Nanobody design against a Bacillaceae nucleoside kinase

The target is a nucleoside kinase from Bacillaceae, possibly a single domain of it: MIITYPLFIVTGISGSGKSATSLELQKIMVDLNVNVFDMDLIVNDENYQQACDNWLKIAYYSAYSGRYTVLFGHVPDPYNIEICDHFPFFSPVHYLHLYCNDEARTERLTARGKWTEKSIEYMNALSEKLVLEAQTSSPPIPAIDTSFTSPSQVAKLIKTWILKNFPK

The starting nanobody, numbered sequentially like the target, is: DVQLVESGGGLVQPGGSLRLSCAASESFFKGAAMAWYRQGPGEQRELVAVITSSGGTEYADSVKGRFTISRDNAKNMVYLLMSNLRPEDTAVYYCNRSSRSPWGQGTQVTVSS

The predicted pose of the binder on its target:
Amino acid sequence: MIITYPLFIVTGISGSGKSATSLELQKIMVDLNVNVFDMDLIVNDENYQQACDNWLKIAYYSAYSGRYTVLFGHVPDPYNIEICDHFPFFSPVHYLHLYCNDEARTERLTARGKWTEKSIEYMNALSEKLVLEAQTSSPPIPAIDTSFTSPSQVAKLIKTWILKNFPK
Amino acid sequence: DVQLVESGGGLVQPGGSLRLSCAASESFFKGAAMAWYRQGPGEQRELVAVITSSGGTEYADSVKGRFTISRDNAKNMVYLLMSNLRPEDTAVYYCNRSSRSPWGQGTQVTVSS
């Protein structure tokens, strides 16, 4: 029998609060056998698809050793984590989507600097598309609105979701 | 817009052979590792064989040496050649690139003693 493991993927684009949330989740998951990784840590433009597969390799062998993995990140077109060589070895794959309203995103990205009005407008449109995709997925992908909820509170919701979906 | 169509199943005697086919839409198949899954009566769906986009293969221990997965990238097809079939191979067989939706109708394989 091929051994399969659960995998947790928390999606969210720039401005959705995913990076701050991942750091807070790391803090409250410290006593559990769960890795929390931000996919952007090893990704670059030249190797994005290979980086996705490398994250899946890490997640698989971590699970073999008794530690499940939560990956934070949005994989942009034309890249796709679901075509990676290691993706078939995860069952189930649990998705959760982080989003925020346009005002929160604009405020967060403006505060970081180096974001133009046009690039923020693009991200607002992308967020709307991704929320719709989560709602229309089969099964629907649960989503957490981060507009008015602190990263630490969002992390607690994600922890609850992970524990609810742990294998019995 | 995504289509997965499995075929080639049937009723066979123990020791027999079957070749399953899976036709996938190009958008689903292109560049993906593809897999065969099976679900026996009252059982959970299980991963049987994997073939990467470059042709590398992995097999469940229960089928290793008896089953061969292959692919035709030009036709967006995946195949499962099953030899020396046993009653425990009786299942509905599905192709996919993951354990998630979408799923085809599957193809029934029945190995009758």

All structures and effects on binding described here are computer predictions, not measurements.

The first mutant changes binder Ser98 to Leu, and the binder is now predicted to bind the target much less readily. Ser98, in CDR3, rests against target Phe87, and with leucine there the model cannot settle on a bound arrangement. Leucine often suits an aromatic neighbor, so the likely problem is a lack of room.

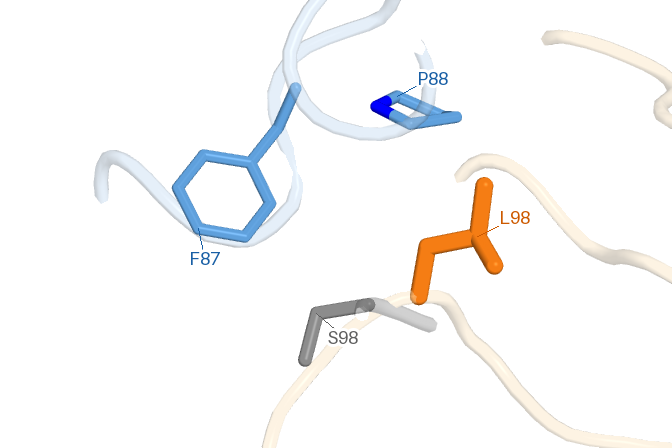
Ser98 to Leu near target Phe87 and Pro88, with the old side chain in gray, the new one in orange and target residues in blue. Each close-up shows one of several predicted models, with close polar atoms joined by dashes; the discussion ignores those that don't recur across predictions.

The predicted outcome of Ser99 to Gly is a gain in binding. The CDR3 serine hydrogen-bonds to the backbone of target Phe90 and lies against target Ser91. Glycine gives up the Ser91 contact and bonds to Phe90 backbone to backbone. Its flexibility and lack of a side chain may let the two main chains meet more comfortably. This mutant becomes the running best.

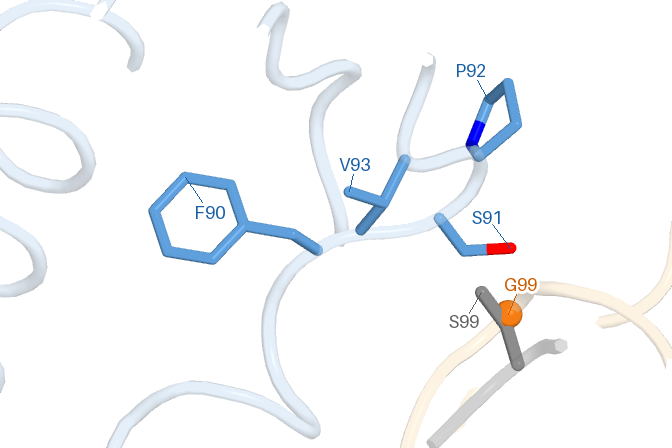
Ser99 to Gly beside target Phe90, Ser91, Pro92 and Val93.

With Gly56 to Ser and Glu58 to Thr, both in CDR2, the next mutant is predicted to perform better than the running best. Position 56 has no lasting target contact in either form. Threonine, like the glutamate before it, leans on target Phe89, and binder Ala60 gains a contact with target Ile2. A shorter, uncharged side chain plausibly suits this hydrophobic patch, though neither replacement can be credited alone. Both are carried forward.

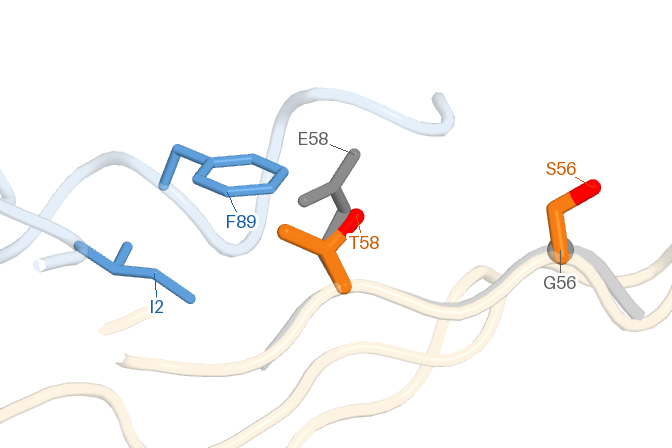
Glu58 to Thr and Gly56 to Ser, with target Ile2 and Phe89.

Incorporating Ala32 to Ile is expected to reduce affinity sharply. The CDR1 alanine sits against target Ile83, while the isoleucine mutant has no reliable placement on the target. The branched side chain is probably too bulky for so close an approach, and Ala32 stays.

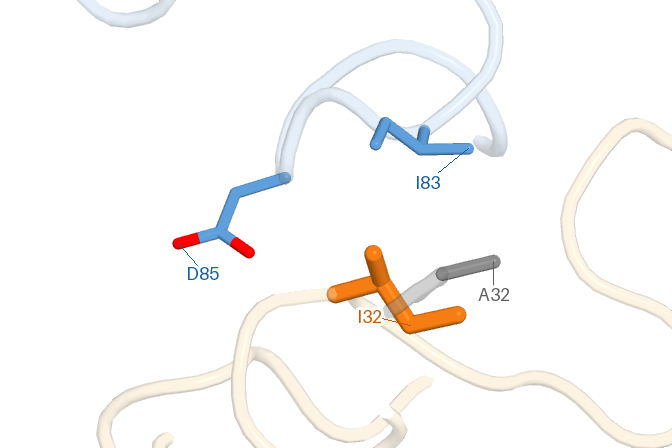
Ala32 to Ile near target Ile83 and Asp85.

The form carrying Ala33 to Thr and Pro102 to Ile is predicted to grip the target far less tightly. Ala33, in CDR1, shares a backbone hydrogen bond with target Ile83 and nestles against Asp85 and Pro88, whereas Pro102, in CDR3, only grazes target Ser138. The mutant's binding mode is uncertain. Threonine could crowd the site, or losing proline could loosen the loop, and the pair does not tell these apart. Neither is kept.

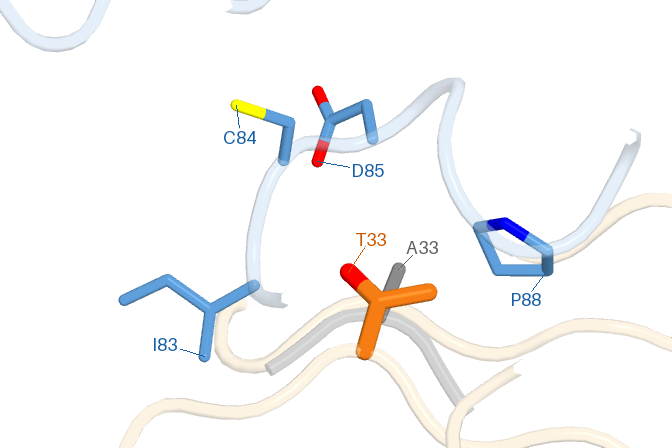
Ala33 to Thr with target Ile83, Cys84, Asp85 and Pro88.

For Thr52 to Ile, the computed verdict is an impaired binder. Both side chains at this CDR2 position touch target Asp85, so the contacts alone do not explain the loss. A hydroxyl may simply be a better neighbor for a carboxylate than a larger, purely hydrocarbon group. Thr52 stays.

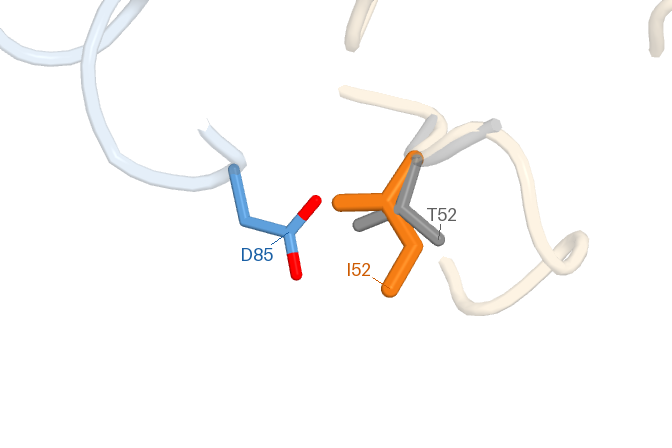
Thr52 to Ile beside target Asp85.

Given Thr58 to Leu and Gly99 to Leu, the binder is predicted to bind much less readily. In the running best, Thr58 meets target Phe89 and Gly99 bonds to the backbone of target Phe90. The mutant yields no trustworthy complex. Leucine might obstruct the main-chain approach at 99, but the change at 58 could also contribute, and both are dropped.

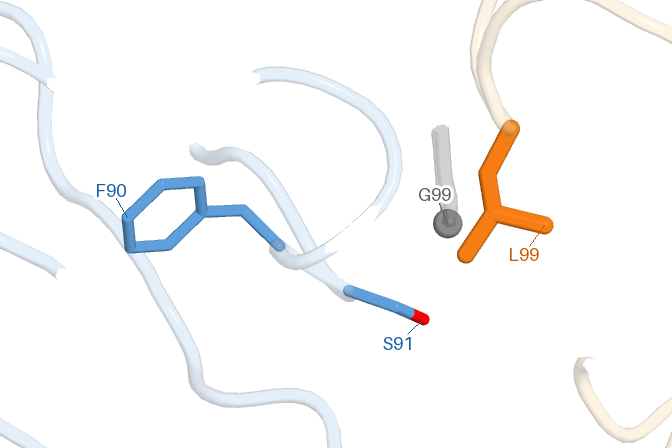
Gly99 to Leu near target Phe90 and Ser91.

The modelled outcome of Arg97 to Tyr is a large loss of binding. This CDR3 arginine lies along target Glu82 and forms a salt bridge with it. Tyrosine cannot supply the positive charge, and the mutant finds no convincing position on the target. The charge pair probably helps anchor the loop, so Arg97 is retained.

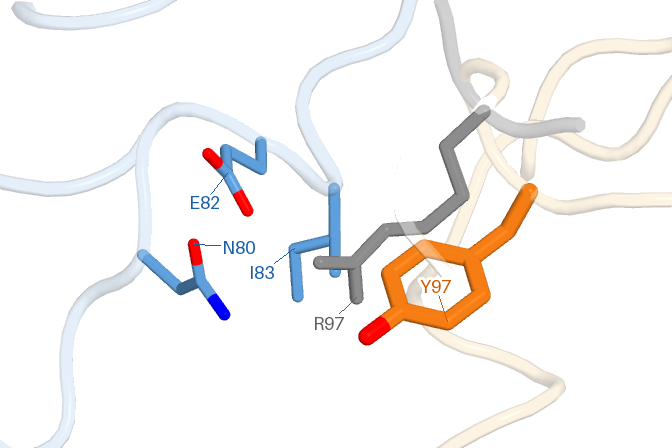
Arg97 to Tyr among target Asn80, Glu82 and Ile83.

The mutant with Ser98 to Ala and Ser101 to Gly is predicted to perform worse than the running best. Alanine preserves the contact with target Phe87, while glycine loses the faint contacts Ser101 makes with target Ser138 and Pro139. The cost could come from either missing hydroxyl or from a floppier CDR3. Both serines stay.

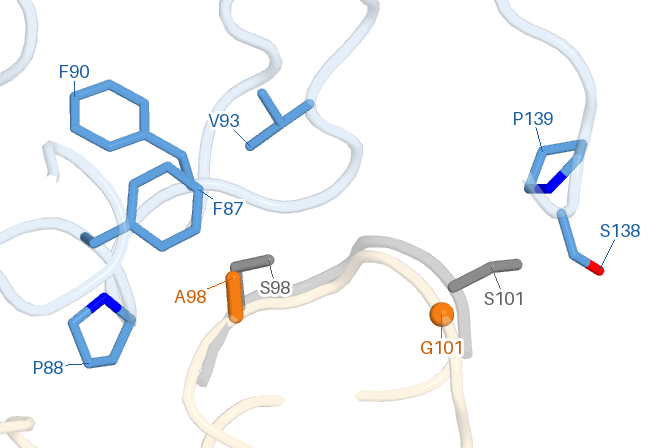
Ser98 to Ala and Ser101 to Gly, with target Phe87, Pro88, Ser138 and Pro139.

Incorporating Tyr59 to Pro and Ser98 to Trp is expected to cut affinity severely. Tyr59, in CDR2, just brushes target Ile2, and Ser98 adjoins target Phe87. No dependable bound structure emerges for the mutant. Tryptophan may overfill the space that leucine apparently does not fit, and proline may distort the binder's strand. The running best is unchanged.

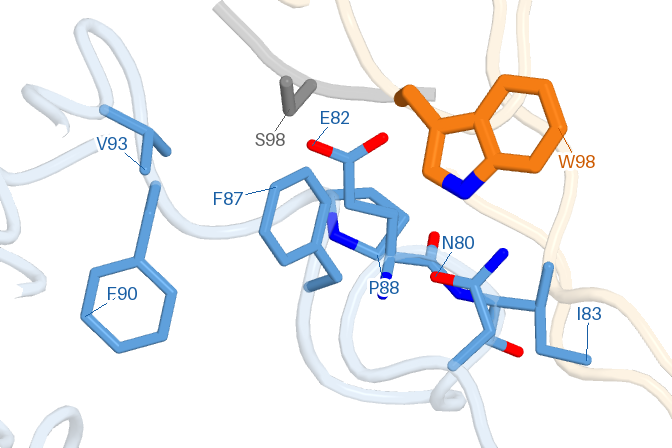
Ser98 to Trp amid target Glu82, Ile83, Phe87, Pro88 and Phe90.

With Ala33 to Asp and Tyr59 to Val, the binder is modelled as gripping far less tightly. The mutant cannot be placed with any certainty, leaving in doubt Ala33's contacts with target Ile83, Asp85 and Pro88 and Tyr59's light touch on Ile2. Aspartate would put a negative charge beside target Asp85, a plausible cause, though valine's share is unknown. Neither replacement is adopted.

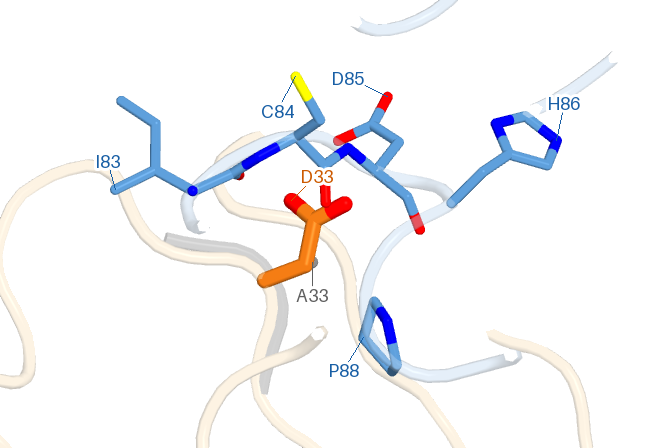
Ala33 to Asp, laid onto the earlier design's pose, with target Ile83, Asp85, His86 and Pro88.

For Arg100 to Asn, the computed verdict is an improved binder. In the running best, this CDR3 arginine forms a salt bridge with target Glu82 and lies across target Val93 and Tyr95. Asparagine gives up Glu82 and Tyr95, stays against Val93 and hydrogen-bonds to its backbone. A short polar side chain may fit this strand more neatly, and a second salt bridge may add little when Arg97 already engages Glu82. This mutant becomes the running best.

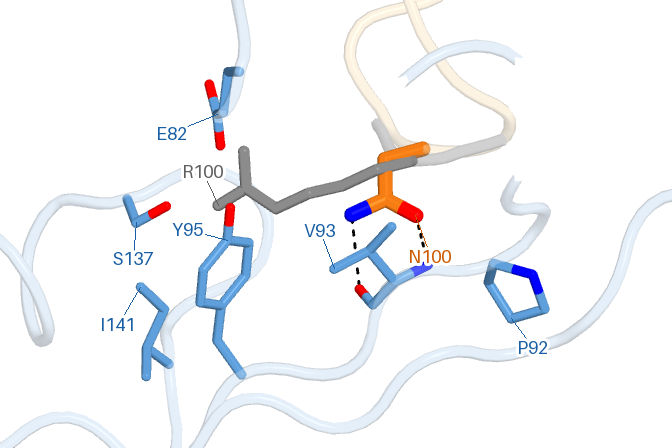
Arg100 to Asn with target Glu82, Pro92, Val93 and Tyr95.

With Ser98 to Trp on its own, the binder is predicted to bind much less readily. Tryptophan keeps the contact with target Phe87 and reaches Glu82, and binder Asn100 now touches target Pro92, but Arg97 no longer lies closely against Glu82. The ring seems to gain its contact at the expense of that arginine, showing that extra contacts need not help. Ser98 stays.

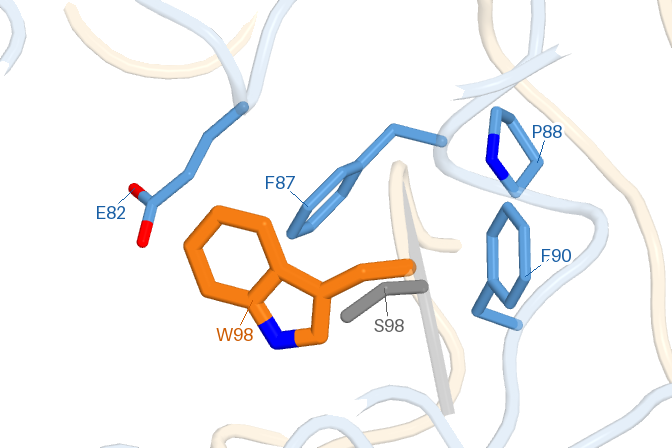
Ser98 to Trp beside target Glu82, Phe87, Pro88 and Phe90.

The predicted outcome of Gly31 to Asp with Ala32 to Ser is a large loss of binding. In both forms of CDR1, position 31 skims target Ile83 and position 32 rests on it, so the contacts offer no explanation. Polar groups may be unwelcome beside this hydrophobic residue, or the loop may need glycine's flexibility. The pair is discarded.

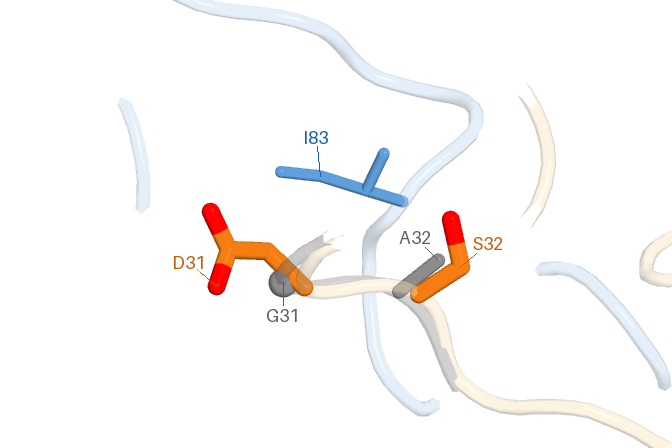
Ala32 to Ser and Gly31 to Asp near target Ile83.

Tested alone, Gly99 to Leu is predicted to perform far worse than the running best. Where glycine makes its backbone bond with target Phe90, leucine leaves the complex ill-defined. This replacement is enough for a large loss without any change at 58. With glycine also preferred to serine, the position appears to favor having no side chain, and Gly99 stays.

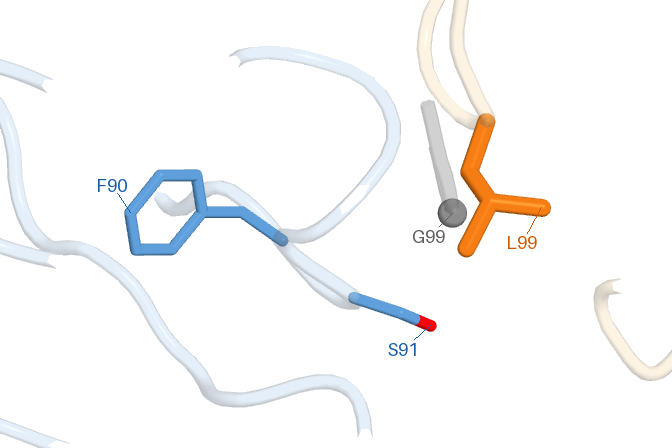
Gly99 to Leu alongside target Phe90 and Ser91.

Incorporating Tyr59 to Met is not expected to alter affinity appreciably. Methionine makes the same marginal contact with target Ile2 as tyrosine, which suggests that the aromatic ring adds little to the interface. The running best keeps Tyr59.

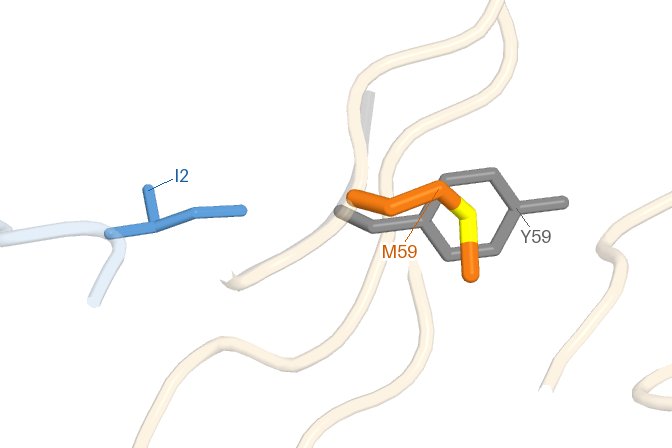
Tyr59 to Met near target Ile2.

The form with Tyr59 to Ile and Ser98 to Asn is predicted to grip far less tightly. Position 59 still grazes target Ile2, and position 98 still meets target Phe87. Binder Asn100 gains a contact with target Pro92, but Arg97 loses its close fit against Glu82 and Gly99 loses its backbone bond to Phe90. The shifts in CDR3 partly echo those with tryptophan and point toward Asn98, although Ile59 cannot be excluded. Neither is kept.

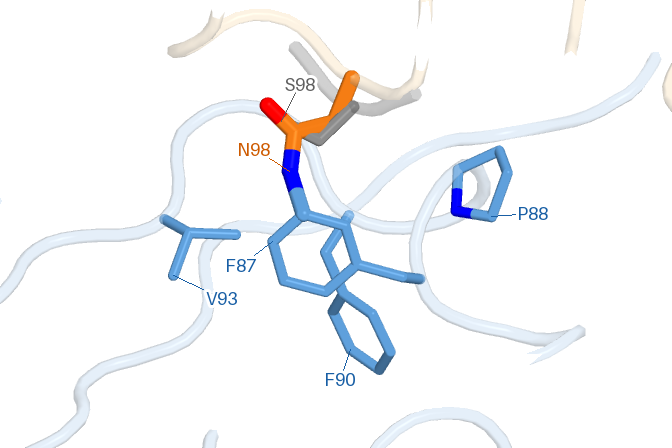
Ser98 to Asn with target Phe87, Pro88, Phe90 and Val93.

The best design overall carries Gly56 to Ser, Glu58 to Thr, Ser99 to Gly and Arg100 to Asn. It is predicted to bind far better than the starting nanobody, with a confidently modelled interface.

Its sequence is: DVQLVESGGGLVQPGGSLRLSCAASESFFKGAAMAWYRQGPGEQRELVAVITSSGSTTYADSVKGRFTISRDNAKNMVYLLMSNLRPEDTAVYYCNRSGNSPWGQGTQVTVSS

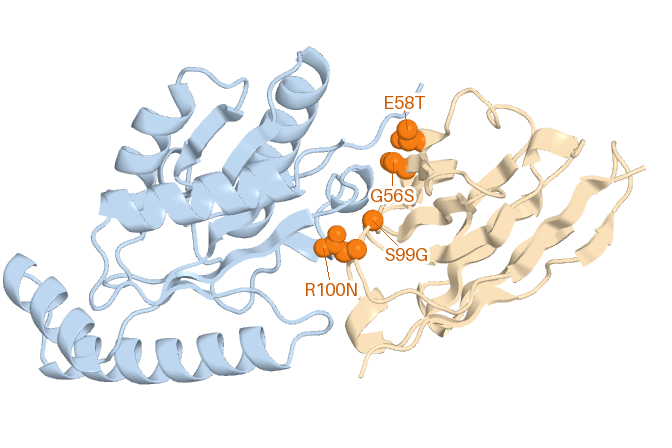
The whole final complex, with the target in pale blue, the binder in pale orange and the side chains that differ from the start as orange spheres.

The predictions favor a binder that follows the target from Glu82 to Val93 closely, using small side chains and hydrogen bonds to the target's backbone. In CDR3, that means arginine at 97 for target Glu82, serine at 98 against Phe87, glycine at 99 to pair with Phe90, and a short polar asparagine at 100 for Val93. In CDR1, alanines at 32 and 33 suit the surface formed by target Ile83, Asp85 and Pro88, and in CDR2 threonine is preferred to isoleucine at 52, beside Asp85.

The target's hydrophobic Ile2, Pro88 and Phe89 are covered in the model by binder Ala35, Leu47, Val50, Thr58 and Ala60, while binder Tyr37 and Asp61 bond to the backbones of target Pro88 and Met1. Of these, only position 58 is varied here, and threonine is favored over glutamate in combination with Ser56. Position 59 tolerates methionine. The predictions argue against bulk at 32, 98 and 99 and against giving up Arg97 for tyrosine. Less certainly, since the evidence comes from paired replacements, they also discourage larger or acidic residues at 33 and added polarity at 31 and 32.